# Notebook: a three-helix minibinder on a pentapeptide repeat protein

## The target and its site

The target was a pentapeptide repeat-containing protein from an archaeon of the Micrarchaeota, and the sequence used may be only one domain of it. Proteins of this family typically coil into a regular, ladder-like helix of stacked short repeats.

Target sequence: MGMIKSAKESGKAVDLRSKSLSGVDLSKLDLSEAKLSRANLKGANLSKANLERADLSDANLEGANLTDANLAFAKLDRANFKKTNLTGVDLSKVDMDNVKD

All the structures here were computed, and every statement about binding likewise comes from a structure prediction model, not from a laboratory test.

The site lay in loops toward the target's C-terminal end. It offered two kinds of surface. One was nonpolar: L76, F81, L86, L91 and M96. The other was acidic: D77, D97 and D101, with N98 and V99 close by in sequence. Exposed backbone at V89, L91 and F81 gave a binder further places to hydrogen-bond.

The starting binder was a minibinder built from three helices.

Starting design: QSISEQLQNLIINKLKAGQIKSAKKAVDLLDSYDPDHEVVKKLKKFLKKRKKLKKEIDESDDKKEMKRLQAKHKEVMKIIDKLRKELLKELQ

Co-folded model of the target and the binder:
Amino acid sequence: MGMIKSAKESGKAVDLRSKSLSGVDLSKLDLSEAKLSRANLKGANLSKANLERADLSDANLEGANLTDANLAFAKLDRANFKKTNLTGVDLSKVDMDNVKD
Amino acid sequence: QSISEQLQNLIINKLKAGQIKSAKKAVDLLDSYDPDHEVVKKLKKFLKKRKKLKKEIDESDDKKEMKRLQAKHKEVMKIIDKLRKELLKELQ
């Protein structure tokens, strides 16, 4: 993923908003603070990825593998978790408090 | 603690703290993760009804209609509290 490498080299947060990442292997990557809102991550491999403070709002994670991923302080508003593997994830620190009507 | 149990605890704690919007986010997540959970389905339904009632109360110009809607909102909140207790019982 050239965009991930380029963003990390420049010190900027990875921007993958609205990207089609279906079935892509993103395992073990540092995606902390990544902008992933509305991304299609259906069936993607995010096992052991660092998603701390990432924005996954409106993302499609159906069938994705998030085994042992770090979701601390991530935004998950309206994300689709149907058939998602969340084994080993700690959801107690997920960001639930930024809700506006 | 399983994923379902973690999300159930989030729902219970947010509802007990009166953080209804945050509770709805947690309910929507658990409904997405485990769509066949009966209590969570009911919570989703009544949280949606509560939101509609609150909008109607905020838009009301008629004091009698506003009081009627507020009574309905109170009834819906009692049902939500009962469902929170049912969810807590499942964890124990």

In its modelled complex, helix 1 of the binder laid I3 and L7 against target L86 and L91, while Q6 hydrogen-bonded to the backbone of V89 and L91. Binder K14 formed a salt bridge with D97. On helix 2, K21 rested on D101, S22 hydrogen-bonded around M96 and D97, and K25 paired with D77. Farther along, L29 sat among L76, F81 and M96, S32 hydrogen-bonded at N80 and F81, and Y33 covered L86.

## Helix 1 and helix 2 against the leucines

Step 1 was the replacement L7Y on helix 1. If I had to sum up L7Y in a word, it'd be worse, and the predicted drop was large. L7 had been in nonpolar contact with target L91. With tyrosine there, the model gave no placement reliable enough to read contacts from. A likely reason is that tyrosine brought a polar hydroxyl and extra bulk to a greasy spot. The starting design stayed the best design so far.

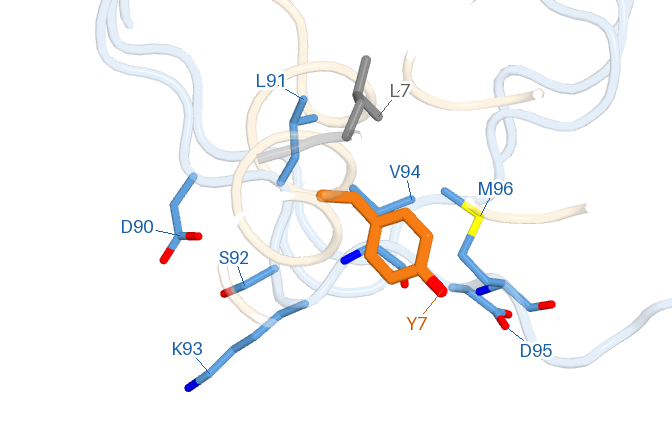
L7Y laid onto the earlier design's pose, with the old side chain in gray, the new one in orange and target residues, including L91 and M96, in blue. Only one of the repeated predictions is pictured each time, with dashes for its possible hydrogen bonds; some don't hold up in repeat predictions, and the text doesn't count them.

Step 2 was the replacement Y33H on helix 2. With it, binding to the target was expected to decrease relative to the best design so far, by a plain margin. Y33 had covered target L86 with its aromatic ring; the histidine variant had no trustworthy pose. Histidine is smaller and more polar, which probably suits a leucine less well. The replacement was not kept.

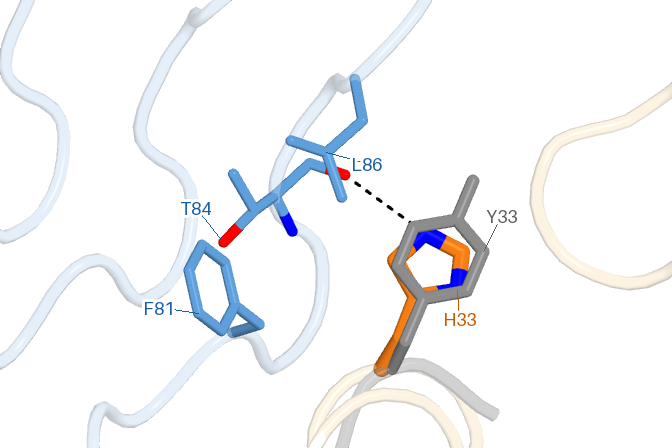
Y33H beside target residues F81, T84 and L86.

Step 3 was the replacement L10F on helix 1. For this variant the predicted binding affinity declined, and by a lot. L10 had made only light contact with target L91 and M96, and the phenylalanine version left the binder without a dependable position. The larger ring may simply have been too big for the space. The starting design was still the one to build on.

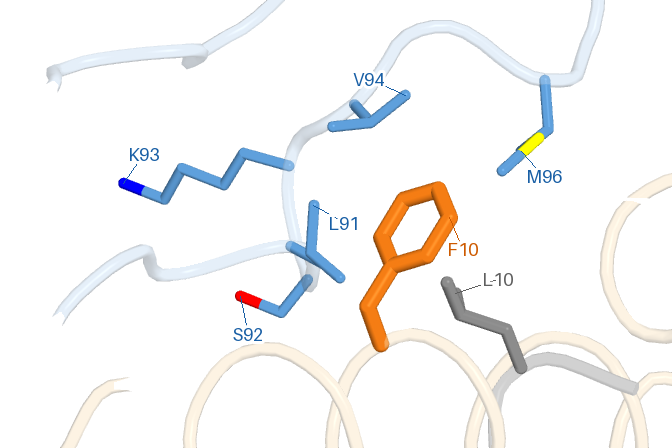
L10F laid onto the earlier design's pose, near target residues L91, S92, K93, V94 and M96.

## The start of helix 1 and the acidic patch

Step 4 joined two replacements, I3P on helix 1 and K21R on helix 2. One would expect this variant, compared with the best design so far, to bind the target more tightly. Proline at position 3 kept the contact with target L86 but gave up the one with L91. R21 formed salt bridges with D97 and D101, where K21 had only rested against D101. Binder L10 also came to sit against S92. Arginine's positive charge suits two acids, but the changes came together, so neither can be given the credit. Both were carried forward.

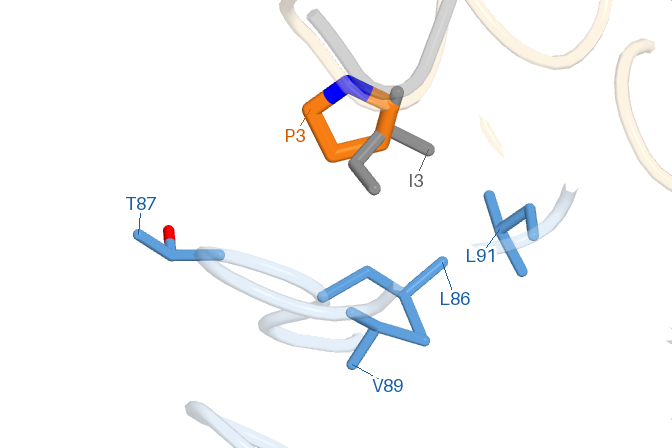
I3P beside target residues L86, T87, V89 and L91.

Step 5 joined K14R on helix 1 with L29A on helix 2. As a result, predicted affinity toward the target was lost, and heavily. In the best design so far, K14 hydrogen-bonded to target N98, and L29 lay against L76 and F81. Neither new side chain could be placed with confidence. Alanine is much smaller than leucine and would cover less of that nonpolar surface, a plausible cause, though K14R may have contributed. Neither replacement was kept.

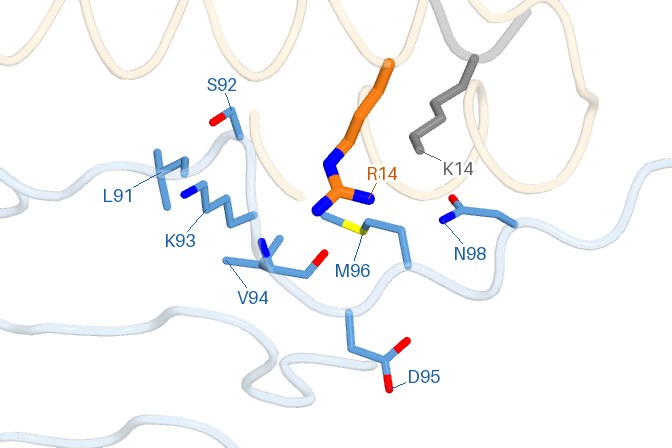
K14R laid onto the earlier design's pose, near target residues including D95, M96 and N98.

## The leucines at 10 and 29, and the serine at 32

Step 6 joined L10F with L29H. If I had to sum up the pair in a word, it'd be worse, again by a wide predicted margin. L10 had been touching target S92, and L29 had been covering L76 and F81; the variant gave no clear view of what replaced those contacts. Histidine is more polar than leucine, a poor match for nonpolar neighbors, but L10F had already done badly alone in the starting design, so the blame cannot be divided. The design from step 4 remained the best.

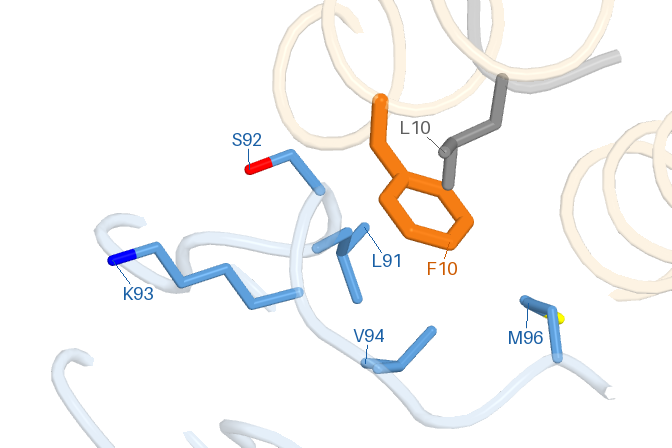
L10F laid onto the earlier design's pose, near target residues L91, S92, K93, V94 and M96.

Step 7 was the replacement S32A on helix 2. Once it was made, binding was expected to decrease relative to the best design so far, by a plain margin. The side chain of S32 had hydrogen-bonded to the backbone of target F81. A32 could not, and it only brushed A79, F81 and K82. Elsewhere, K25 reached D97 and Y33 reached F81, but those gains did not rescue the prediction. The lost hydrogen bond is the likeliest explanation. Serine stayed at 32.

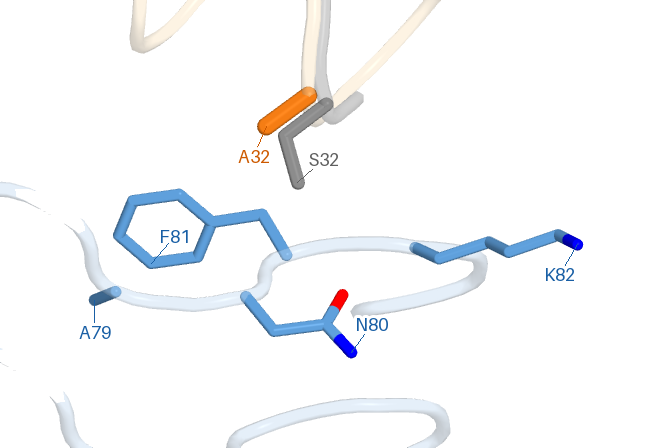
S32A beside target residues A79, N80, F81 and K82.

Step 8 joined L29F on helix 2 with R50I on helix 3. For this variant, the modelled binding affinity declined sharply. L29 had rested on target L76 and F81, and R50 had both hydrogen-bonded to the backbone of D101 and formed a salt bridge with it. The new complex could not be modelled with confidence. Isoleucine carries no charge to offer an acid, which probably hurt, but the effect of the larger ring at 29 cannot be separated from it. Both positions kept their earlier residues.

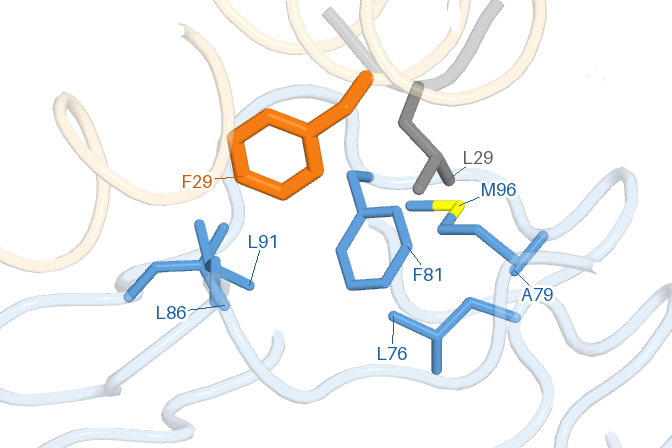
L29F laid onto the earlier design's pose, near target residues including L76, F81, L86 and M96.

Step 9 was the replacement L10A on helix 1. One would expect this variant, compared with the best design so far, to bind the target much more weakly. L10 had touched target S92, and the alanine version yielded no pose worth interpreting. Alanine loses most of leucine's nonpolar bulk, though one contact with a serine seems too little to account for so large a drop. Leucine stayed at 10.

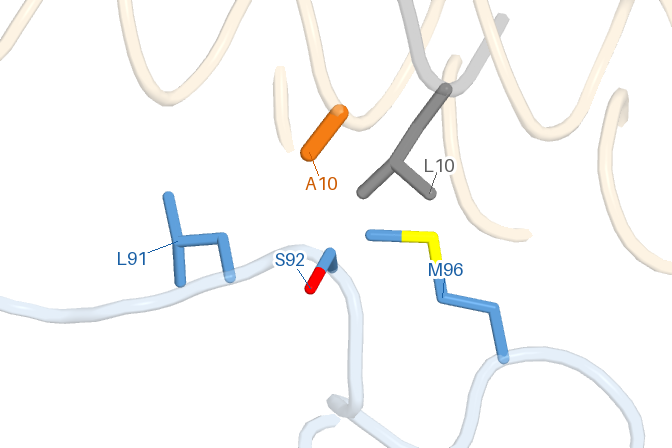
L10A beside target residues L91, S92 and M96.

## Positions 14 and 7 on helix 1

Step 10 was the replacement K14N on helix 1. As a result, affinity toward the target was gained, according to the prediction. The local contacts do not explain it: K14 had hydrogen-bonded to target N98, whereas N14 scarcely met it. The changes lay elsewhere. Q19 moved against V99, the backbone of R21 hydrogen-bonded to D101, and Y33 reached F81, while L10 left S92. A slight resettling of the binder could account for the gain, but that is a guess. N14 was carried forward.

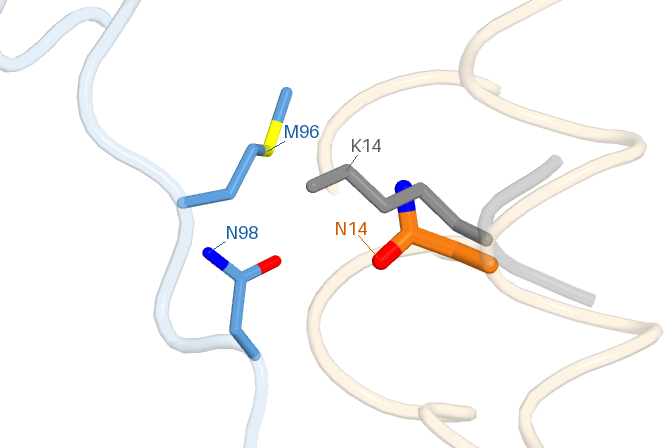
K14N beside target residues M96 and N98.

Step 11 was the replacement L7F on helix 1. If I had to sum up L7F in a word, it'd be better, as far as the model can tell. L7 had met only target L91; F7 lay against both L86 and L91. A larger, wholly nonpolar side chain suits a pair of leucines. Tyrosine, with its added hydroxyl, had fared badly here, although in an earlier version of the binder. F7 was carried forward.

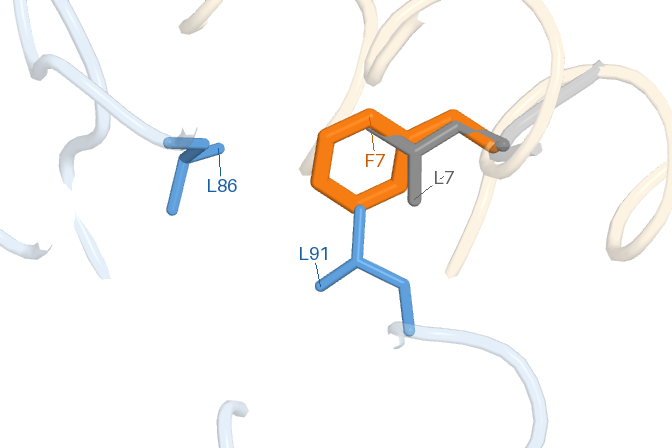
L7F beside target residues L86 and L91.

## Helix 2 beside the acids

Step 12 joined S22T and A26D, both on helix 2. With the two in place, binding to the target was expected to decrease greatly relative to the best design so far. S22 had rested on target M96 and hydrogen-bonded to D97 and to the backbone of N98, while A26 had only grazed M96. No reliable arrangement emerged for the variant. A new negative charge near an acidic patch is a likely source of repulsion, but the bulkier threonine may also have mattered. Neither was kept.

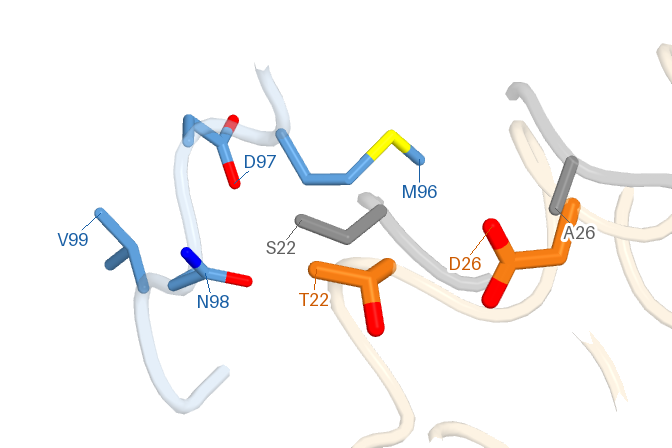
S22T and A26D laid onto the earlier design's pose, near target residues M96, D97, N98 and V99.

Step 13 was the replacement R21K on helix 2. For this variant, the predicted binding affinity held steady. R21 had formed a salt bridge with target D97, and its backbone had hydrogen-bonded to D101. K21 kept the backbone bond and rested on D101, but lost the salt bridge. Both residues carry a positive charge, which may be what matters most beside these acids. With no gain to show, the best design so far kept its arginine.

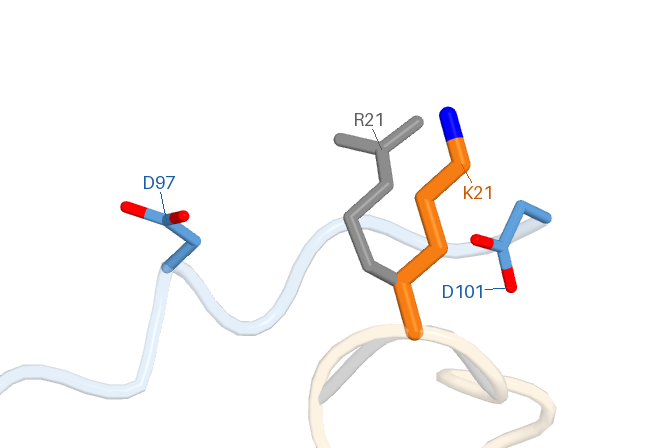
R21K beside target residues D97 and D101.

## Back to helix 1, and the serine once more

Step 14 was the replacement N14L on helix 1. One would expect this variant, compared with the best design so far, to bind the target just as tightly. N14 had hardly touched target N98; L14 settled against M96 instead. Q19 also gained a hydrogen bond to N98, and R21 rested on D101. Leucine's nonpolar contact with methionine makes chemical sense, yet it brought no predicted advantage. Asparagine stayed.

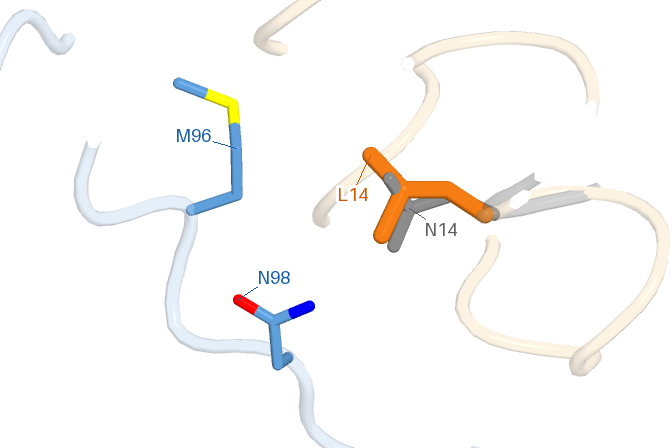
N14L beside target residues M96 and N98.

Step 15 joined F7M and L10V, both on helix 1. As a result, predicted affinity toward the target was lost, by a large amount. F7 had covered target L86 and L91, and L10 had lightly met L91, S92 and V94. The variant could not be placed securely. Methionine lacks phenylalanine's ring and valine is smaller than leucine, so either could have cost nonpolar contact. Both earlier residues stayed.

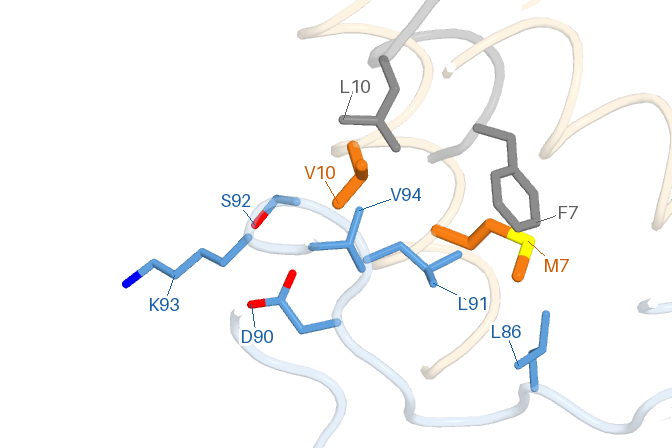
F7M and L10V laid onto the earlier design's pose, near target residues including L86, L91, S92 and V94.

Step 16 joined F7M on helix 1 with S32P on helix 2. If I had to sum up the pair in a word, it'd be worse, with a large predicted loss. F7 had covered target L86 and L91. S32 had hydrogen-bonded to the backbone of F81 through its side chain, and to that of K82 through its own backbone. The model reached no firm answer about the new contacts. Proline has no side-chain group for hydrogen bonding, a probable handicap, but F7M may share the blame. The best design so far was unchanged.

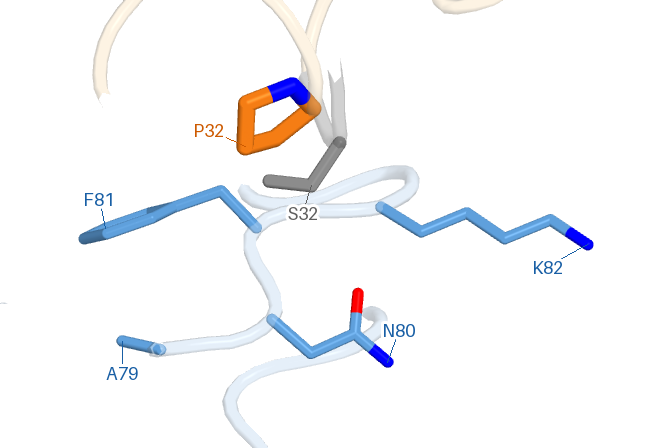
S32P laid onto the earlier design's pose, near target residues A79, N80, F81 and K82.

## The best design and what this target wants

The overall best was the design from step 11, carrying I3P, L7F, K14N and K21R. It was predicted to bind far better than the starting design.

Final design: QSPSEQFQNLIINNLKAGQIRSAKKAVDLLDSYDPDHEVVKKLKKFLKKRKKLKKEIDESDDKKEMKRLQAKHKEVMKIIDKLRKELLKELQ

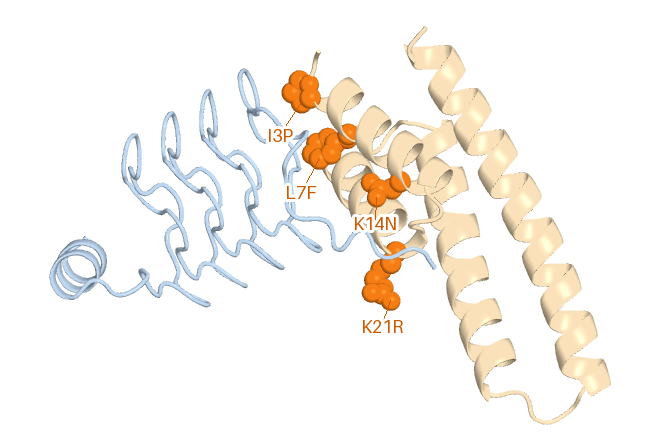
The whole final complex, with the target in pale blue, the binder in pale orange and the side chains that differ from the start as orange spheres.

The predictions favor a binder that puts nonpolar side chains against the target's leucines and F81. Position 7 did best with phenylalanine, over L86 and L91; tyrosine failed there alone, and methionine only in company. Position 10 called for leucine: phenylalanine and alanine each failed alone, even though its visible contacts were slight. Position 33 favored tyrosine over histidine. Leucine at 29, against L76, A79 and F81, is probably worth keeping, but alanine, histidine and phenylalanine were all tried alongside other changes.

Near D97 and D101, the predictions favor positive charge at position 21, with lysine and arginine about equal. K25, paired with D77 and D97, and R50, at D101, fit the same pattern, but K25 was never varied and R50 only together with L29. Adding an acid here looks unwise, though A26D was tested only with S22T. Position 14 was more forgiving: asparagine was predicted to beat lysine, and leucine matched asparagine.

Finally, small polar groups should meet the target's exposed backbone. Serine at 32, bonded to F81, was favored over alanine, and proline also fared badly there in a pair. Q6, bonded to V89 and L91, and S22, bonded to N98, look worth preserving, though neither was tested by itself. What to avoid, on these predictions, is polarity facing the leucines, a changed side-chain size at position 10, and the loss of the serine hydrogen bond at 32.